Redesigning a minibinder against the kinase RsbW

Target sequence, from the serine-protein kinase RsbW of Desulfovibrionaceae: MARIMLPARVDSCAPAMEFLREHLAADHAGILGFVELAVEELLVNVATYAYAGPCPQEGDRNAHWGQMELGFKRVSMDSAPFLCVWIRDWGTSFDPFMETATPDTSLAAEERPIGGLGVHLVKNVSAHHCYSGDDGTNTIELYFQLARDEN

Starting minibinder, 73 residues: NAEAVEIAREIKAEMRRASGDRRRLLGLAIRAVYDYARGKPEDSVDGVSQEEPIRSLPPRLQRLVRRLRREAQ

The two are predicted to dock like this:
């Protein structure tokens, strides 16, 4: 497991890709390029839209305003090995995988869904995806199945 | 697999010019490229074969994806 905190800016793509290569190239070269493609799409969305809305003036959420977290961990699901890669931000709440916005967050939803092409790519190069909007964070997890011949 | 990743990137560019059902098929073509790069050339779930998504591609990309499929077998 490893993680990095980066400014929510497009120029964070380079250090994000370096982080992924540093930790994944030796053991997961077969999926690394697809992980990079998916993370690039998600990072551009966070950089462009997560902090476009008003800052919610609440506690520790303000301490991370304008930041994003990129991390990964290895997990087992139904006895199959997966790489879980996540991107987290503290911006406006929005699930990019939902087709409808809630009325309570309509401005954020209308301002954030511009990444539609990136969502198609992300959904199709991962085995599973998950959004969590708990405690003032947006977290997207992607799951990539790993080869079982890695003893 | 640098070649498969570049093919997926080119399919993404095609998706920007597509709408409706063609965009959905191009997304499935990206999934096929991903599966082939991992050595797992599987038929599509939910009744859509991999052939229809591949045929939705421009001819050059069709040839590249079919080559990936052959190499995955």
């Amino acid at each position: 497991m490893a993680r990095i905190m980066l400014p929510a800016r497009v120029d964070s793509c380079a250090p994000a890709m370096e982080f992924l290569r540093e930790h994944l190239a030796a053991d997961h070269a077969g999926i690394l390029g697809f992980v990079e493609l998916a993370v690039e799409e998600l990072l551009v969305n966070v950089a462009t839209y997560a902090y476009a809305g008003p800052c919610p003036q609440e506690g520790d959420r303000n301490a991370h305003w304008g930041q994003m977290e990129l991390g990964f961990k290895r997990v087992s699901m139904d006895s199959a090995p997966f790489l879980c890669v996540w991107i987290r931000d503290w911006g406006t709440s929005f699930d990019p995988f939902m087709e409808t916005a809630t009325p309570d967050t309509s401005l954020a939803a209308e301002e954030r869904p511009i990444g539609g092409l990136g969502v198609h790519l992300v959904k199709n190069v991962s085995a599973h995806h998950c959004y969590s909007g708990d405690d003032g964070t947006n977290t997207i997890e992607l799951y990539f199945q790993l080869a079982r011949d890695e003893n | 697999n640098a070649e498969a990743v570049e093919i997926a990137r080119e399919i993404k560019a095609e998706m920007r010019r597509a709408s409706g059902d063609r965009r959905r098929l191009l997304g499935l073509a990206i999934r096929a490229v991903y599966d082939y790069a991992r050595g797992k050339p599987e038929d599509s779930v939910d009744g859509v074969s991999q052939e229809e998504p591949i045929r939705s591609l421009p001819p050059r990309l069709q040839r590249l994806v079919r080559r990936l499929r052959r190499e995955a077998q």

The target site was largely helical, with the hydrophobic Phe34, Leu37, Leu117 and Leu121, the acidic Glu40 and Glu41, and the polar His120 and Asn124. The binder met it with its first two helices. All structures and outcomes here were computed, and experiments might tell a different story. Each design was compared with the parent, meaning the best design so far, and its swaps were carried forward only where stated.

When K40R was put into the binder, predicted affinity for the target stayed about level. Neither lysine nor arginine made a lasting target contact from this loop position, and the positive charge was conserved.

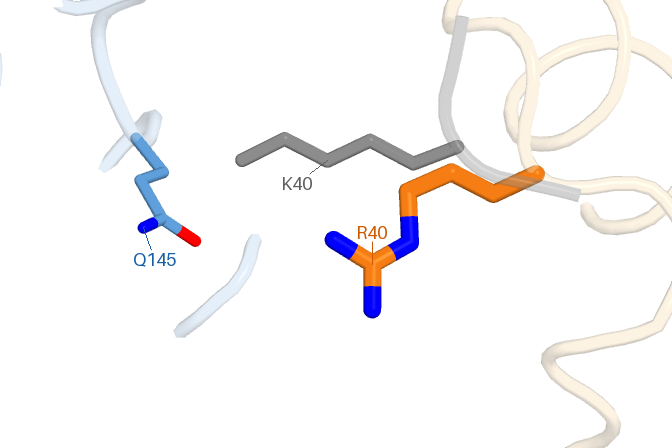
The K40R swap with target Gln145, showing the old side chain in gray, the new one in orange and the target residue in blue. Each close-up shows one of several predicted models, with close polar atoms joined by dashes; the discussion ignores those that don't recur across predictions.

With R31K adopted, the target was expected to be held about as tightly. Lysine lay against target Asn124 from the second helix, as arginine had, so one long, positive side chain apparently stood in for another.

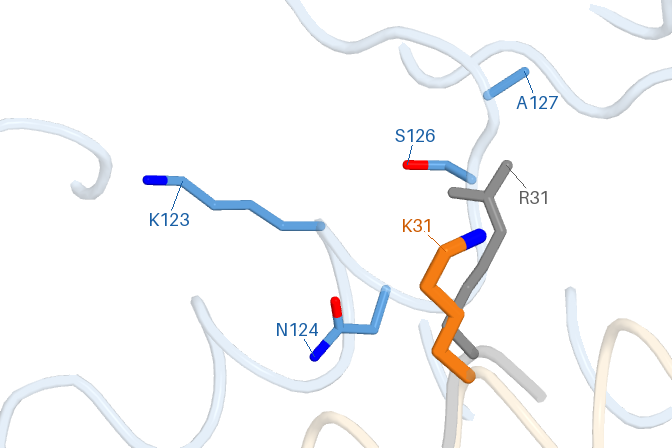
R31K with target Lys123, Asn124 and Ser126.

What A37Y did to modelled binding was leave it much as it was. Binder Ala37, in the second helix, had rested on target Phe34. Tyrosine kept that contact, touched target Gly30 and hydrogen-bonded to its backbone, but the additions brought no clear benefit.

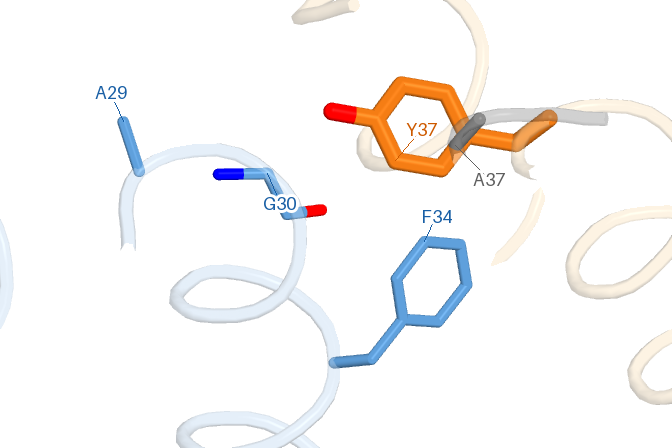
A37Y with target Gly30 and Phe34.

When V5I was introduced, computed affinity held roughly steady. In the first helix, binder Val5 had covered target Gly33, Phe34 and Leu37. Isoleucine kept Gly33 and Phe34 but lost Leu37, while elsewhere binder Arg24 reached target His120. The extra carbon seemed to offer no better fit.

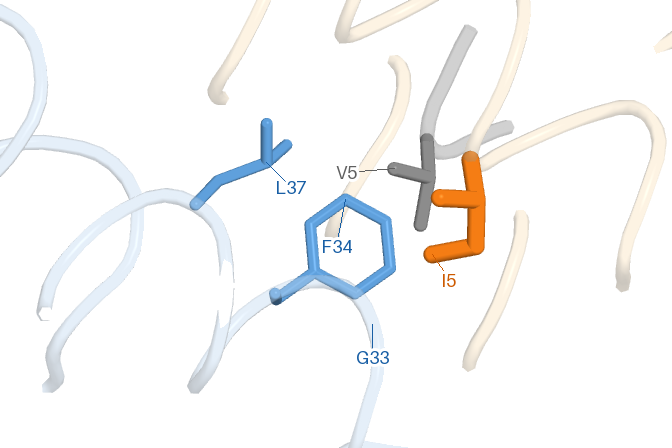
V5I with target Gly33, Phe34 and Leu37.

With R31N in place, the target was predicted to be held far more weakly. Binder Arg31 had leaned on target Asn124, whereas the new design could not be placed reliably on the target. Since lysine had been tolerated, asparagine may have lacked the necessary reach or charge.

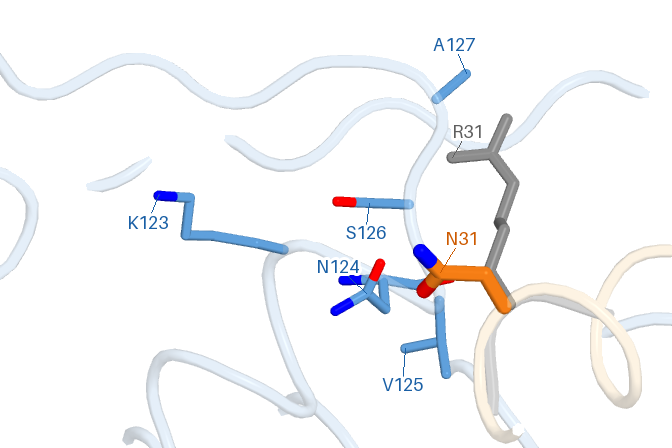
R31N laid onto the parent's pose, with target Lys123, Asn124 and Val125.

The effect of R31Y was to weaken modelled binding greatly. Again no dependable binding arrangement emerged. Tyrosine is large but rigid and neutral, which suggested that the position facing target Asn124 needed a flexible, positive side chain and that size alone would not do.

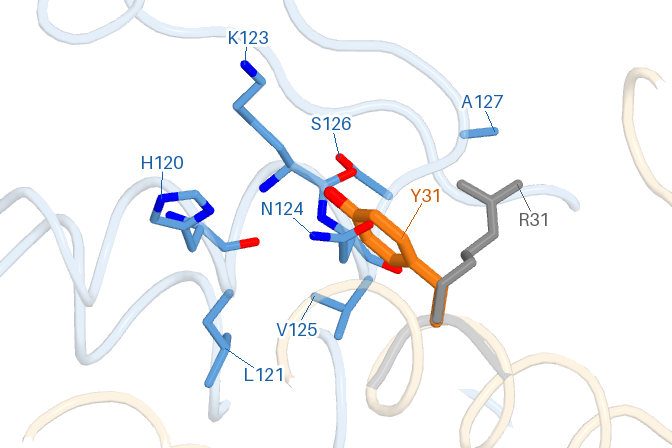
R31Y laid onto the parent's pose, with target His120, Lys123 and Asn124.

When A4L+R23P+R31K+R38N went into the binder, predicted affinity fell. Binder Leu4 lost alanine's faint touch on target Phe34. In the second helix, Pro23 kept target Leu117 but lost His120, Lys31 stayed on target Asn124, and Asn38 gave up target Ile31 and only grazed Gln145. The first helix also lost its Arg9 salt bridge to target Glu40, its Met15 contact with target His120 and its Arg16 contact with target Leu117. These losses plausibly loosened the interface, but no single swap could be blamed.

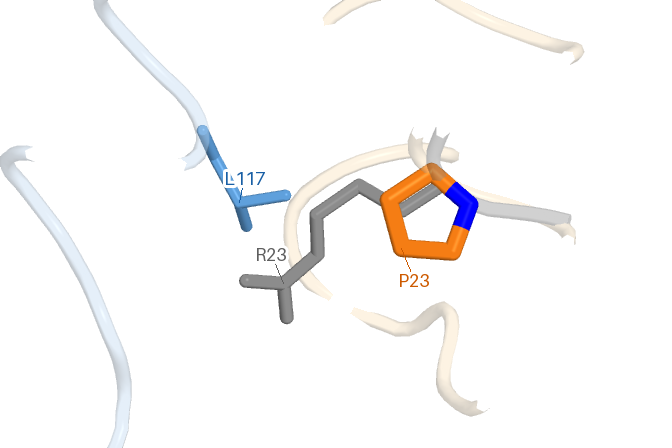
R23P with target Leu117, the parent laid onto the new pose.

With V33L adopted, the expected hold on the target was about the same. Valine and leucine alike only brushed target Phe34 from the second helix, so the larger side chain added little.

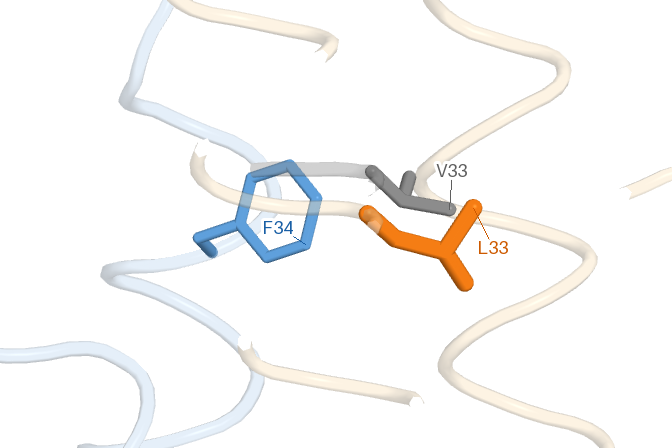
V33L with target Phe34.

What G27I did to computed binding was weaken it. The backbone of binder Gly27, in the second helix, had hydrogen-bonded to target Asn124, and with isoleucine the binder's placement became uncertain. Glycine lets a helix approach its partner closely, and a branched side chain may have obstructed that approach.

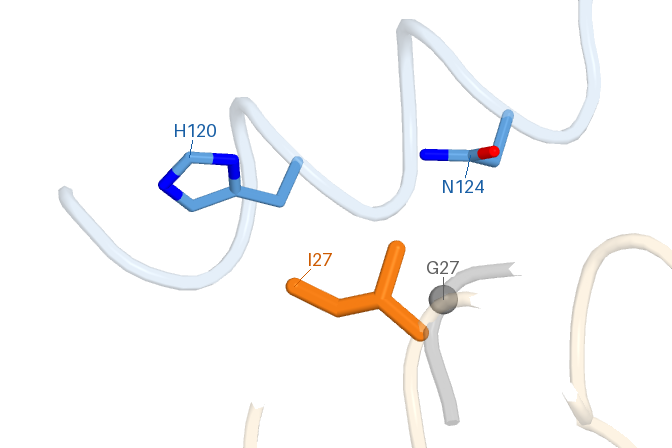
G27I with target His120 and Asn124.

When R38W was introduced, predicted affinity dropped. Binder Arg38 had lain against target Ile31 at the end of the second helix. A bulky, rigid ring may have fitted poorly there, although the model gave no trustworthy complex in which to check this.

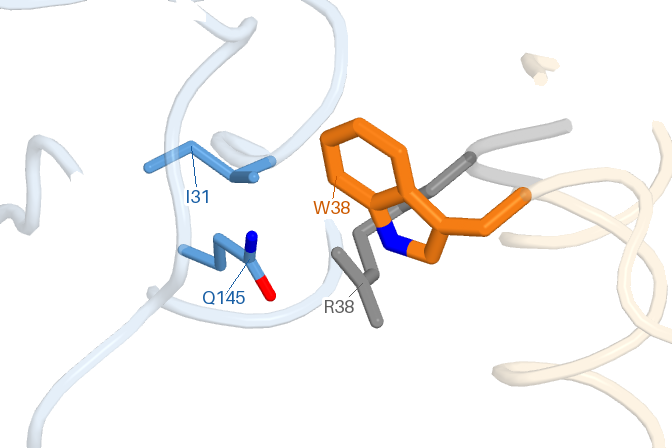
R38W with target Ile31 and Gln145.

With Y34A in place, the target was expected to be held more tightly, and this design became the parent. Binder Tyr34, in the second helix, had contacted target Phe34 and Val125, while alanine kept only Phe34. The contacts alone did not explain the gain. Perhaps removing the ring let the helix settle more comfortably onto the hydrophobic surface.

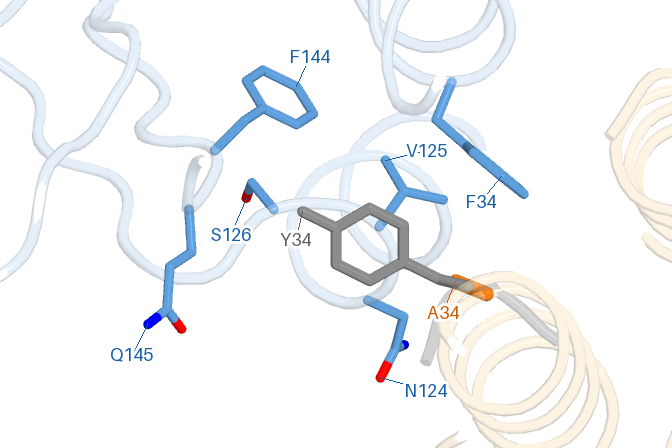
Y34A with target Phe34 and Val125.

The effect of A8V+R9W+K12I+G39N was to weaken modelled binding sharply. In the parent's first helix, Ala8 had skimmed target Phe34 and Leu37, Arg9 had formed a salt bridge with target Glu40, and Lys12 had paired with both Glu40 and Glu41. Binder Gly39, in a loop, had no stable contact. The new design found no convincing placement. Setting hydrophobic side chains against the target's acids was a likely cause, though the swaps were not tested separately.

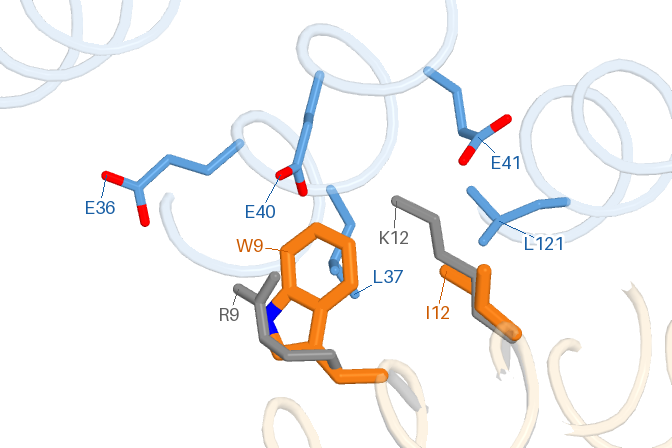
K12I and R9W laid onto the parent's pose, with target Leu37, Glu40, Glu41 and Leu121.

When R38Q was put into the binder, computed affinity was essentially unchanged. In this parent Arg38 no longer made a persistent target contact, and neither did glutamine. A flexible polar residue thus seemed acceptable where tryptophan had earlier fared poorly.

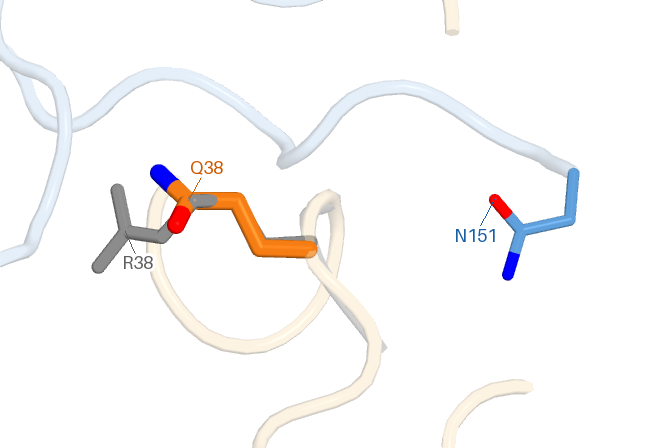
R38Q with target Asn151.

With R23I adopted, the predicted hold on the target tightened, and the swap joined Y34A in the parent. Isoleucine sat against target Leu117 and His120, just as arginine had. With the partners unchanged, a reasonable inference was that a compact hydrophobic side chain suited this patch better than a long, charged one.

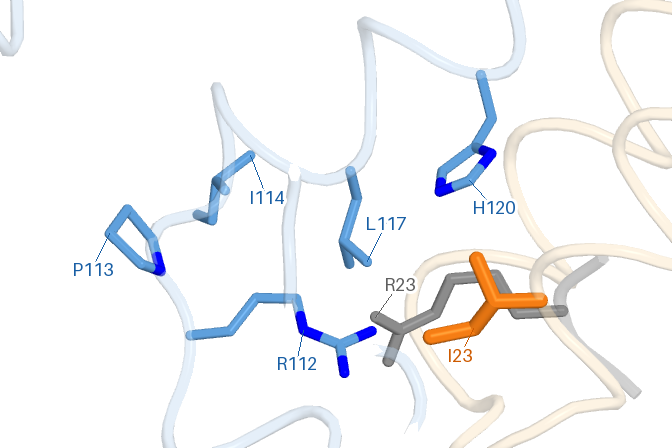
R23I with target Arg112, Leu117 and His120.

What R38Q+K40R+S49P+P53A did to modelled binding was strengthen it, and all four swaps passed into the parent. Binder Gln38 lightly touched target Gly30, Ile31 and Gln145, and binder Arg40 rested on Gln145, which lysine had only grazed. Binder Pro49, in a loop, and Ala53, in the third helix, made no lasting target contact, like the residues they replaced. Elsewhere, binder Met15 gained target Leu117, binder Ile30 gained target Asn124, and binder Arg31 hydrogen-bonded to the backbone of target Lys123. The binder may have shifted into a closer fit. R38Q and K40R had each been neutral in earlier parents, and the gain could be credited only to the set.

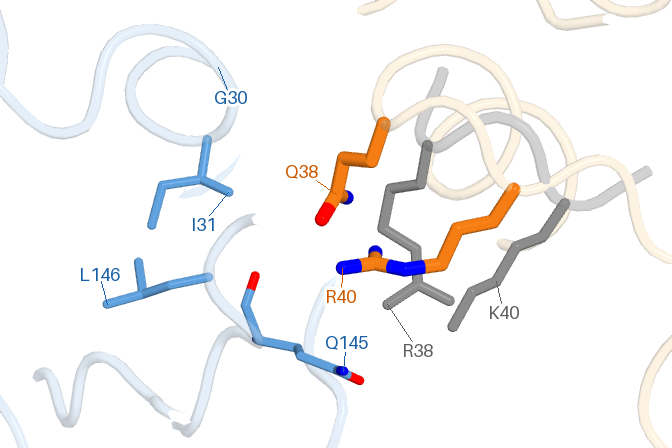
R38Q and K40R with target Gly30, Ile31 and Gln145.

When V5I+I30L+R31K+S56E was introduced, predicted affinity fell steeply. Binder Ile5 again lost target Leu37, and binder Leu30 kept target Leu121 but traded Asn124 for Val125. Binder Lys31 still touched target Asn124 but lacked arginine's hydrogen bonds to that residue and to the Lys123 backbone. Position 56, in the binder's third helix, stayed out of steady contact, and a salt bridge gained between binder Lys12 and target Glu40 did not compensate. V5I and R31K had each been tolerated in the starting binder. Arginine may have mattered more once it made those hydrogen bonds, but this design did not isolate the cause.

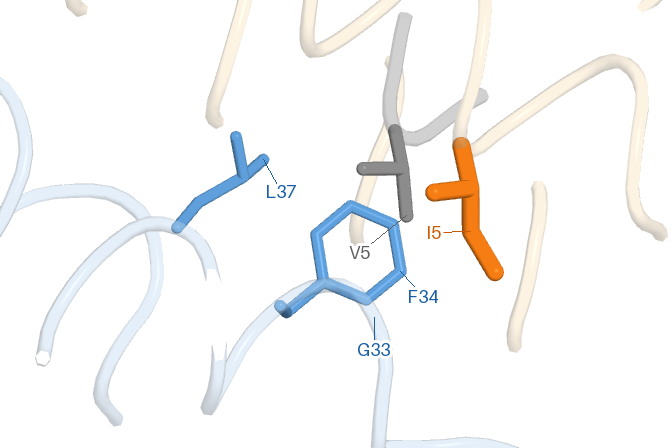
The V5I swap of the combined design, with target Gly33, Phe34 and Leu37.

The best design overall carried R23I+Y34A+R38Q+K40R+S49P+P53A. It was predicted to bind far better than the start, and its interface was modelled with confidence.

Final sequence: NAEAVEIAREIKAEMRRASGDRIRLLGLAIRAVADYAQGRPEDSVDGVPQEEAIRSLPPRLQRLVRRLRREAQ

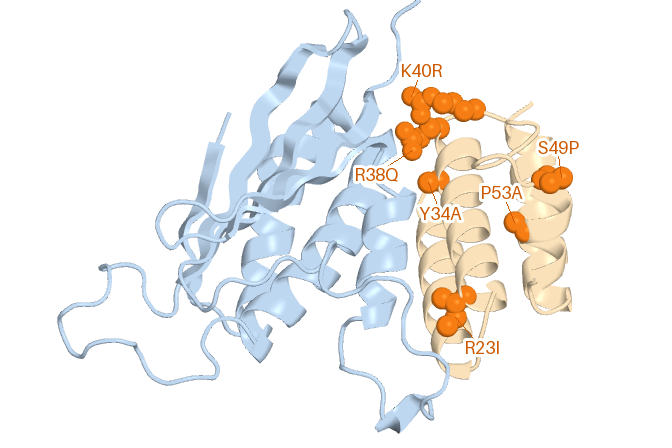
The whole final complex, with the target in pale blue, the binder in pale orange and side chains that differ from the start as orange spheres.

Against this target, the predictions favored a first helix with Val5 on the target's Phe34 and Leu37, positive Arg9 and Lys12 opposite its Glu40 and Glu41, and Met15 on its Leu117 and His120. In the binder's second helix they favored hydrophobic Ile23 on that same Leu117 and His120 patch, Ile30 on target Leu121, and alanine over tyrosine at position 34. Target Asn124 was best met by a glycine at binder position 27 and a long, positive side chain at 31, where arginine could add hydrogen bonds. At the edge, binder Gln38 and Arg40 were favored as part of a set with Pro49 and Ala53. The predictions argued against branched bulk at binder position 27, asparagine or tyrosine at 31, tryptophan at 38 and, on the evidence of a combined design, hydrophobic replacements for the charges at 9 and 12.